Client: The target is the FAD assembly factor SdhE from Burkholderiales: MTPPAAPSALPPQGGAPSGPAEPDPRRLLGSTDLSRLKWRCRRGLLENDLFIERFFQRHEASLTNRHADGMAVLMDLADNDLLDLLLCRREPEGELHRPEVIEVLGMLRARPPASAPAAP

The starting binder is: RRRRRRRRRRRRRLRRLRRRRFRRLRRRWRLFEEEYSEKYEALEETGDERAKERLFEAMQKIFRSFRRKVEEYIEDLQ

Backbone model:
């Protein structure tokens, strides 16, 4: 549940508290944050939920705060707009043209196992 | 002059039938998702993290029963 017992070496005090500070974008999501993200990503549109389930199945052990930020932007979209992006019918534009959004969108689009277009 | 028009018309008909069947599946899933969302919101007020995890696992189990049909439908869209 918790990491193995480590010596109680307190981090330096006097810096910003851990609560209100922006989390390091490269830090892995803890289990509570991962669970919250999974719930937030439930849409009720079955097509989207397939892509989202596969995304977590493949990537959840390596998701970072930056991934969560990108997912949050996508999950604010209407269901049909999200589906168009997932099916590659549209590309991210405007406020969606952010590196963290583009990254998780690529991960959500997951390539079929039959071929890898980058192989040649 | 073979009838490519006939093949095209049959494909549109099949696509329409599959979409209609999938809409019923989609509506059924939405009802489950709404029920589980209400339960999740009630559990949020208790702070019971294990109950929330069990609820999510139950919801996922139901989704797995839909997954194959959803996968088939999505492959046809791509």
């Amino acid at each position: 549940m918790t990491p193995p017992a480590a010596p109680s070496a307190l981090p330096p005090q006097g810096g910003a508290p851990s609560g209100p500070a922006e989390p390091d974008p490269r830090r892995l999501l803890g289990s509570t944050d991962l669970s919250r993200l999974k719930w937030r990503c439930r849409r009720g549109l079955l097509e989207n939920d397939l892509f989202i389930e596969r995304f977590f199945q493949r990537h959840e052990a390596s998701l970072t705060n930056r991934h969560a930020d990108g997912m949050a932007v996508l999950m604010d979209l209407a269901d049909n707009d999200l589906l168009d992006l997932l099916l590659c019918r549209r590309e991210p534009e405007g406020e969606l043209h952010r590196p963290e959004v583009i990254e998780v969108l690529g991960m959500l689009r997951a390539r079929p196992p039959a071929s890898a277009p980058a192989a040649p | 002059r073979r009838r490519r028009r006939r093949r095209r018309r049959r494909r549109r008909r099949l696509r329409r039938l599959r979409r209609r069947r999938f809409r019923r599946l989609r509506r059924r899933w939405r009802l489950f998702e709404e029920e589980y969302s209400e339960k999740y919101e009630a559990l949020e007020e208790t702070g019971d993290e294990r109950a929330k995890e069990r609820l999510f696992e139950a919801m996922q189990k139901i989704f797995r029963s839909f997954r194959r049909k959803v996968e088939e439908y999505i492959e046809d869209l791509q």

Consultant: All structures and outcomes here are computed predictions, with no experiment behind them.

Client: What does the first step, M59F, Q60Y and R67D in the binder, do?

Consultant: Predicted binding is greatly reduced. Met59 lies against target Trp39 and Arg42, Gln60 grazes Arg42, and Arg67 forms a salt bridge with target Glu53. The variant has no reliable pose. Asp67 may repel Glu53, but the three effects cannot be separated.

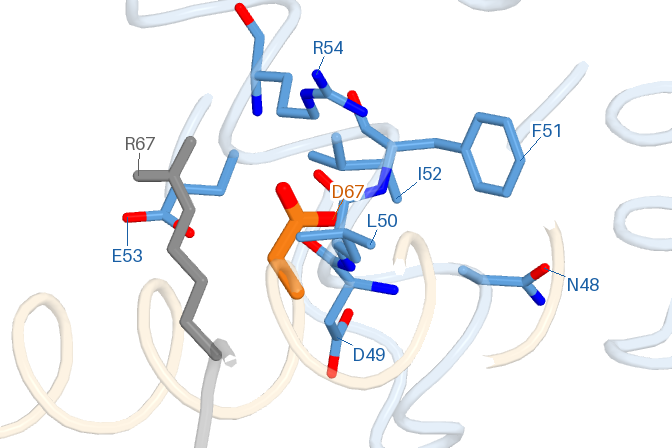
R67D laid onto the earlier pose near target Leu50, Glu53 and Arg54, with the old side chain gray, the new one orange and the target blue. Only one of the repeated predictions is pictured each time, with dashes for its possible hydrogen bonds; only those that persist from model to model count as bonds in the text.

Client: What about L55W?

Consultant: It ranks far worse. Leu55 rests on target Trp39, and with tryptophan the binder's placement becomes uncertain. There is probably too little room for a double ring.

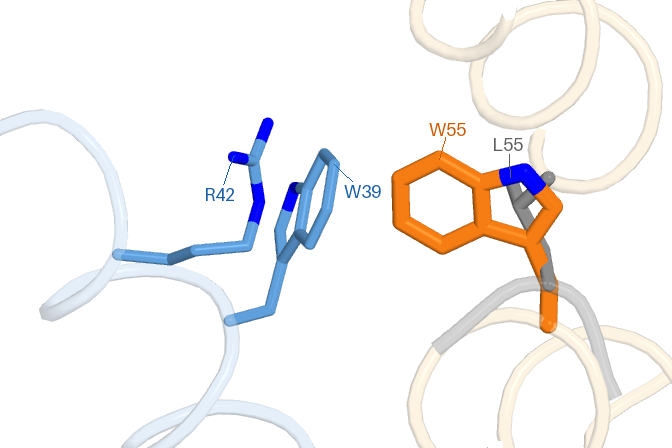
L55W beside target Trp39 and Arg42.

Client: And L25I, M59W and Q78N?

Consultant: The predicted effect is negative. Ile25 only brushes target Leu46, where leucine makes full contact. Trp59 keeps target Arg42 but loses Trp39, and Asn78 gives up target Leu87. Any of these losses could matter.

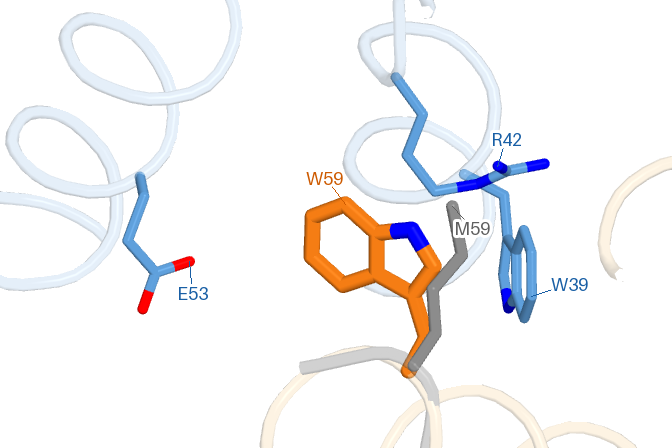
M59W with target Trp39, Arg42 and Glu53.

Client: How does F56Y fare?

Consultant: Predicted binding is improved, and this becomes the baseline. Both rings, on the binder's second helix, lie against target Lys38, Trp39 and Arg42. The hydroxyl may suit those partly charged surroundings, though no new contact explains the gain.

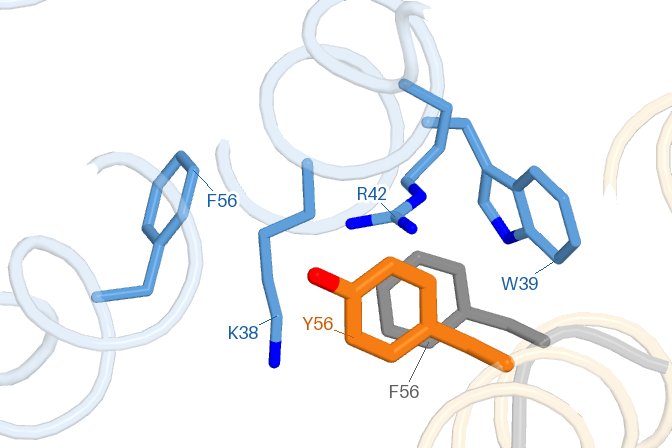
Binder F56Y among target Lys38, Trp39 and Arg42.

Client: What happens with R67Q?

Consultant: The modelled interaction gets weaker. Glutamine still touches target Leu50 but loses arginine's salt bridge to Glu53 and hydrogen bond to Gln57. Binder Gln60 picks up a contact with Glu53, apparently too little to replace the charge pair.

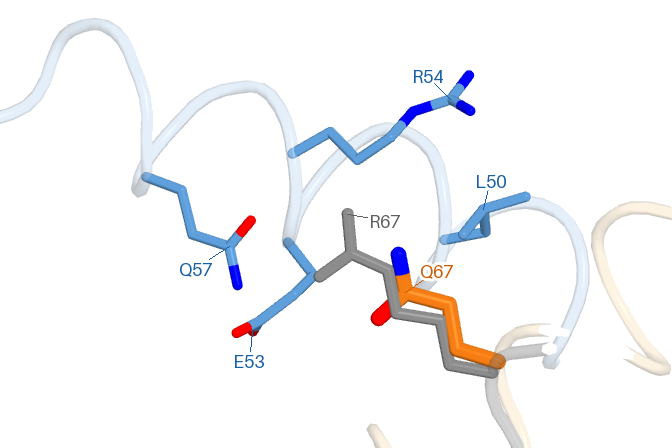
R67Q with target Leu50, Glu53, Arg54 and Gln57.

Client: And E33P, in the first helix?

Consultant: It is predicted to be very harmful. In this baseline Glu33 forms a salt bridge with target Arg42, while the variant finds no dependable pose. Proline removes the charge and probably distorts the helix too.

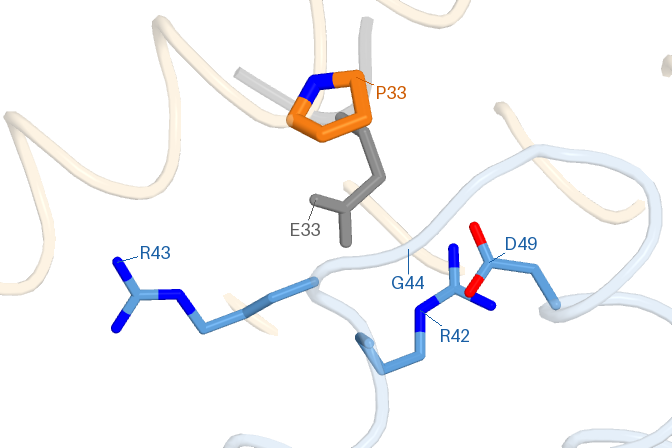
E33P near target Arg42, Arg43 and Gly44.

Client: What does Y40F do?

Consultant: It ranks worse. Either ring meets target Trp39, but binder Glu33 stops resting against target Arg42. The hydroxyl may help position this region, although it shows no hydrogen bond to the target.

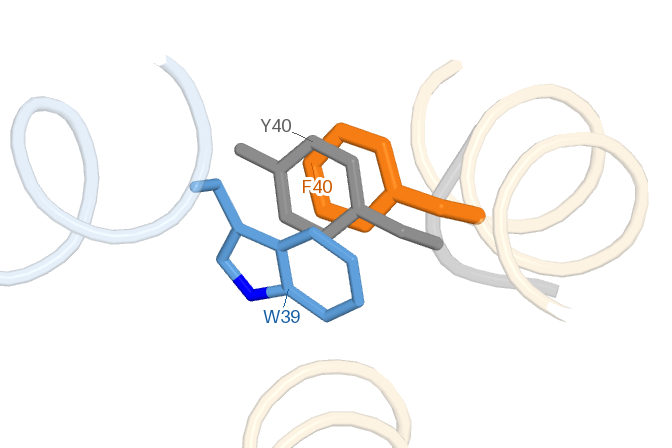
Y40F beside target Trp39.

Client: How about W29M, E33D and E49H together?

Consultant: The predicted effect is strongly negative. Met29 stays on target Leu46 but lacks tryptophan's ring NH and loses the hydrogen bond to target Asp49. Asp33 keeps the bridge to target Arg42, and His49 loses faint contacts with target Thr32 and Ser35. The missing hydrogen bond is a plausible cause, though this step does not isolate it.

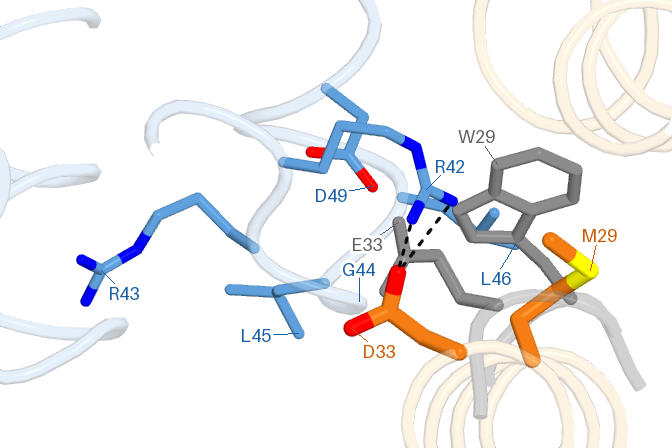
E33D and W29M with target Arg42, Leu46 and Asp49.

Client: And Y40E, E49A and R64N?

Consultant: That design ranks far worse, with no trustworthy pose. Binder Glu49 and Arg64 only skim the target, whereas Tyr40 sits against target Trp39. Exchanging that ring for a charge is my main suspect among the three.

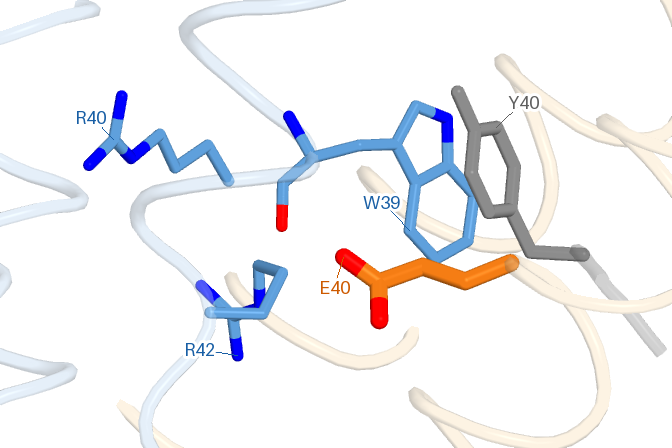
Y40E laid onto the earlier pose near target Trp39, Arg40 and Arg42.

Client: What comes of F66N?

Consultant: Predicted binding is reduced. Neither side chain touches the target steadily here, so the cause seems indirect. Binder Arg67 moves near the like-charged target Arg54, and binder Glu33 loses its packing against target Arg42. Asparagine, a poor helix former, may unsettle the binder.

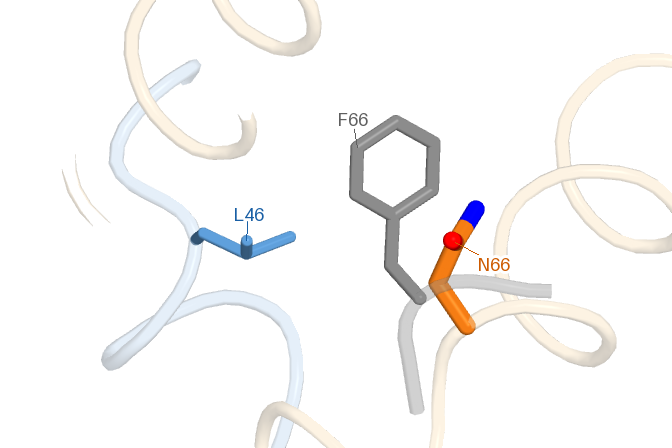
F66N near target Leu46.

Client: What if F66N comes with F63Y and L77Q?

Consultant: The modelled interaction gets much weaker. Tyr63 gains hydrogen bonds to the target backbone at Asp49 and Leu50 but loses phenylalanine's contact with Leu46. Asn66 again makes no steady contact, and position 77 stays marginal. Added polarity near target Leu46 may be the problem.

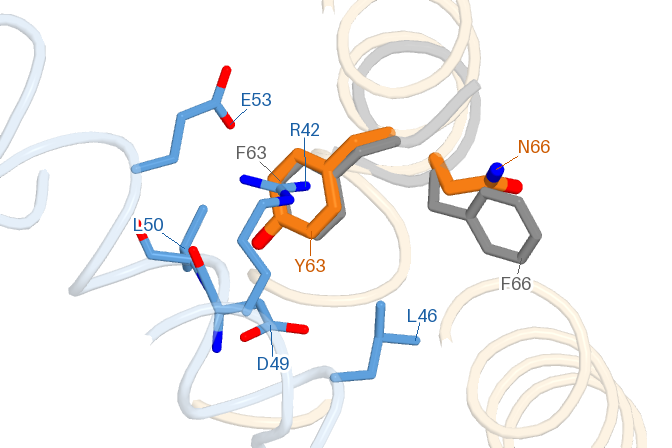
F63Y and F66N with target Leu46, Asp49, Leu50 and Glu53.

Client: And V70T?

Consultant: This replacement is predicted to be helpful and joins Tyr56 in the baseline. Threonine is shaped like valine and likewise touches target Leu46 and Leu50. Binder Arg67 loses its contacts with target Leu50 and Gln57, so the contacts leave the gain unexplained.

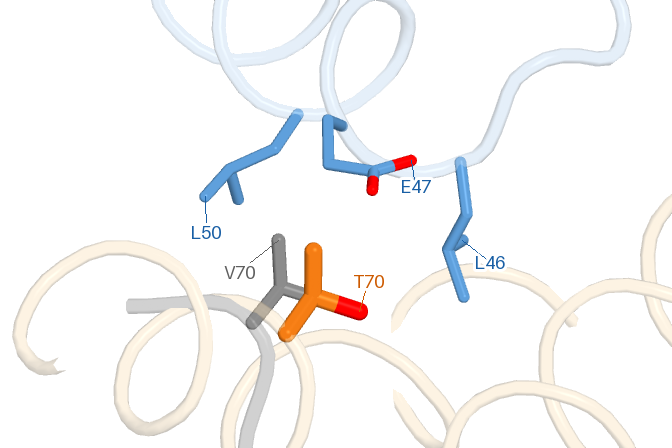
V70T with target Leu46, Glu47 and Leu50.

Client: What does E49Q change?

Consultant: Predicted binding is essentially unchanged, so the baseline stays. Gln49 turns a glancing contact with target Ser35 into a hydrogen bond, and binder Lys52 gains a backbone hydrogen bond to target Trp39. Such bonds may do little more than replace bonds to water.

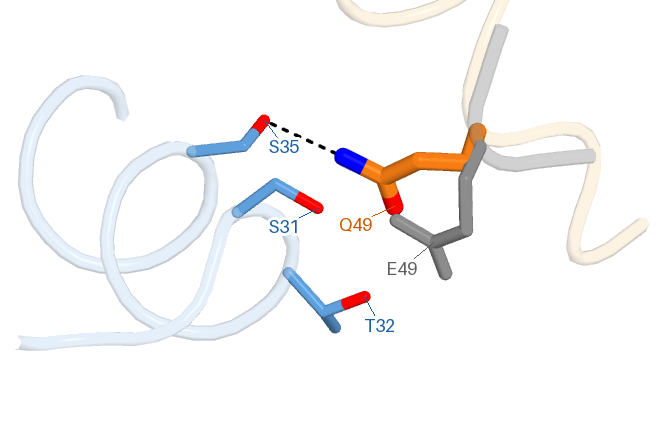
E49Q near target Ser31, Thr32 and Ser35.

Client: How do L25Y, Y40F and E49D fare?

Consultant: They rank worse. Tyr25 hardly reaches target Leu46, Phe40 stays on target Trp39, and binder Asp49 gains a hydrogen bond to target Thr32. Y40F is unfavorable alone, and looser contact with Leu46 may contribute.

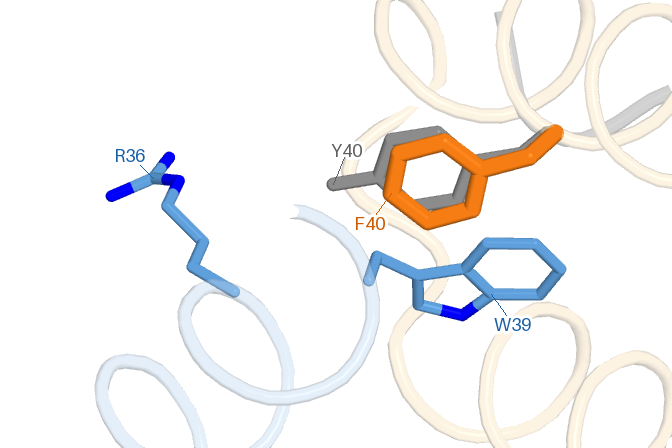
Y40F with target Arg36 and Trp39.

Client: And L25S, R30K and I74R?

Consultant: Predicted binding is sharply reduced, and the pose is unresolved. In the baseline Leu25 covers target Leu46, Ile74 meets target Glu47 and Phe51, and Arg30 is peripheral. Losing two hydrophobic side chains is the likely cost.

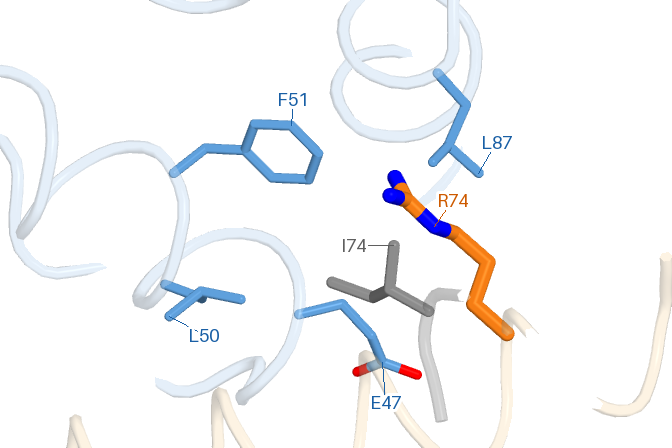
I74R laid onto the earlier pose near target Glu47, Leu50, Phe51 and Leu87.

Client: What about W29I, F66V and I74M?

Consultant: Together they are predicted to be very harmful. Ile29 and Val66 still touch target Leu46, and Met74 adds target Leu87. However, position 29 loses target Gly44 and the hydrogen bond to Asp49, binder Leu25 leaves Leu46, and binder Glu33 approaches the like-charged Asp49. Suspicion again falls on removing Trp29, without proof.

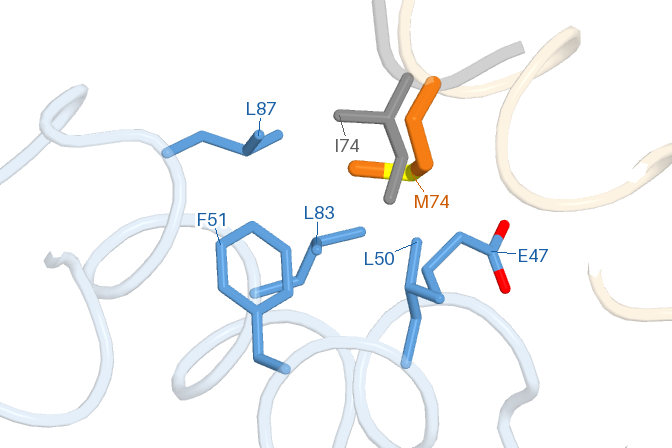
I74M with target Glu47, Phe51 and Leu87.

Client: And E49N, L55W and T70F?

Consultant: The design ranks far worse and cannot be placed with confidence. L55W does the same alone, so it could suffice. Phenylalanine may also crowd target Leu46 and Leu50, where Thr70 fits.

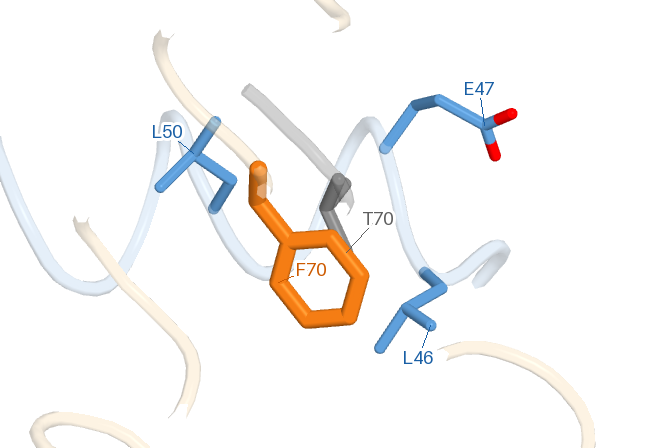
T70F beside target Leu46, Glu47 and Leu50.

Client: What do R26Q, E49L and K52S do?

Consultant: The modelled interaction gets stronger, and all three enter the baseline. Gln26 trades arginine's salt bridge with target Glu47 for hydrogen bonds to the backbone of Gly44 and Leu46. Leu49 settles against target Ser31 and Thr32, and Ser52 makes a backbone hydrogen bond to target Trp39, both replacing faint contacts. Glutamine's amide seems well suited to the exposed backbone, but the credit cannot be divided.

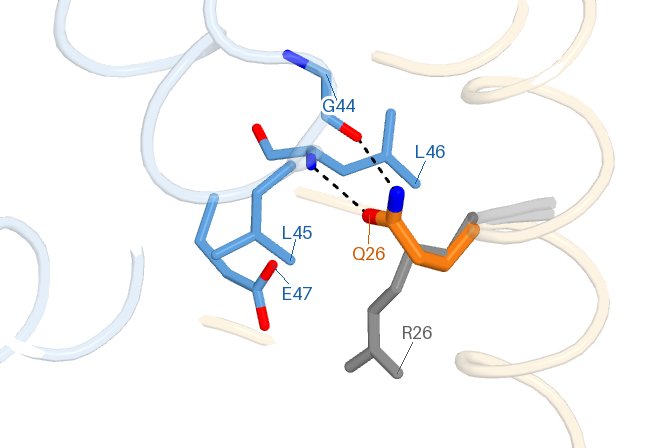
R26Q with target Gly44, Leu45, Leu46 and Glu47.

Client: How about F22N, W29H and I74W?

Consultant: The predicted effect is strongly negative, with no credible pose. Phe22 and Trp29 both lie on target Leu46, while Ile74 meets target Glu47, Leu50 and Phe51. Shrinking two aromatic residues and enlarging the isoleucine probably spoils the fit.

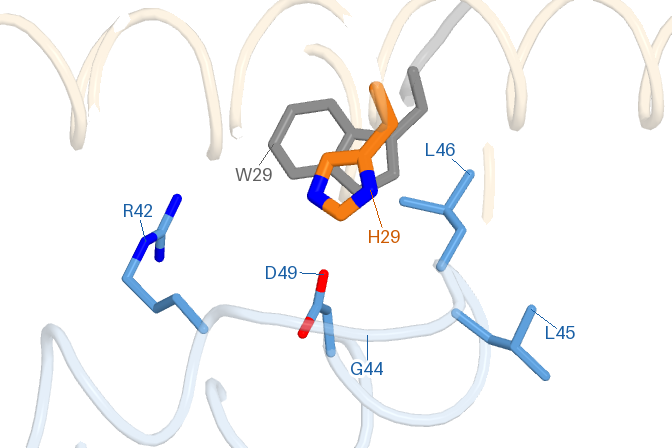
W29H near target Gly44, Leu46 and Asp49.

Client: Which design is best overall?

Consultant: The one carrying R26Q, E49L, K52S, F56Y and V70T. It ranks far better than the start and has a confident predicted interface: RRRRRRRRRRRRRLRRLRRRRFRRLQRRWRLFEEEYSEKYEALEETGDLRASERLYEAMQKIFRSFRRKTEEYIEDLQ

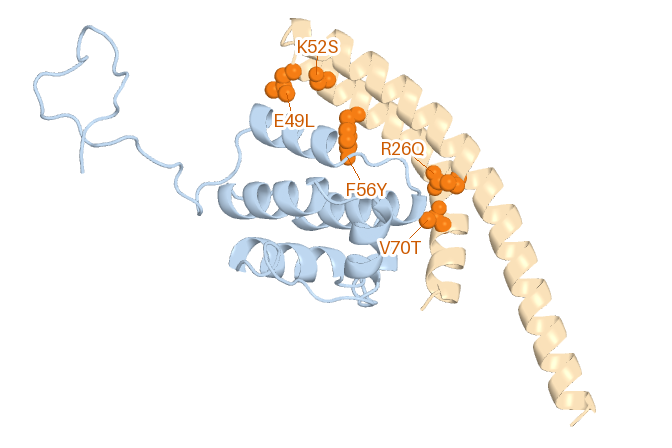
The final complex, with the target pale blue, the binder pale orange and the side chains that differ from the start as orange spheres.

Client: So what does this target want from a binder?

Consultant: The predictions favor two helices covering two hydrophobic patches. Around target Leu46, Leu50 and Phe51, the binder supplies aromatic Phe22, Trp29, Phe63 and Phe66, aliphatic Leu25 and Ile74, and a small Thr70. Around target Trp39 it places Leu55, Met59 and tyrosines at 36, 40 and 56, with tyrosine preferred to phenylalanine at the latter two.

The favored design also has specific polar partners: Gln26 for the target backbone, Trp29 for target Asp49, and a positive Arg67 for target Glu53.

Single replacements argue against tryptophan at 55, proline at 33, asparagine at 66 and losing arginine at 67. Combined replacements suggest, less firmly, keeping Trp29 and avoiding polar side chains in place of Leu25, Phe63 or Ile74.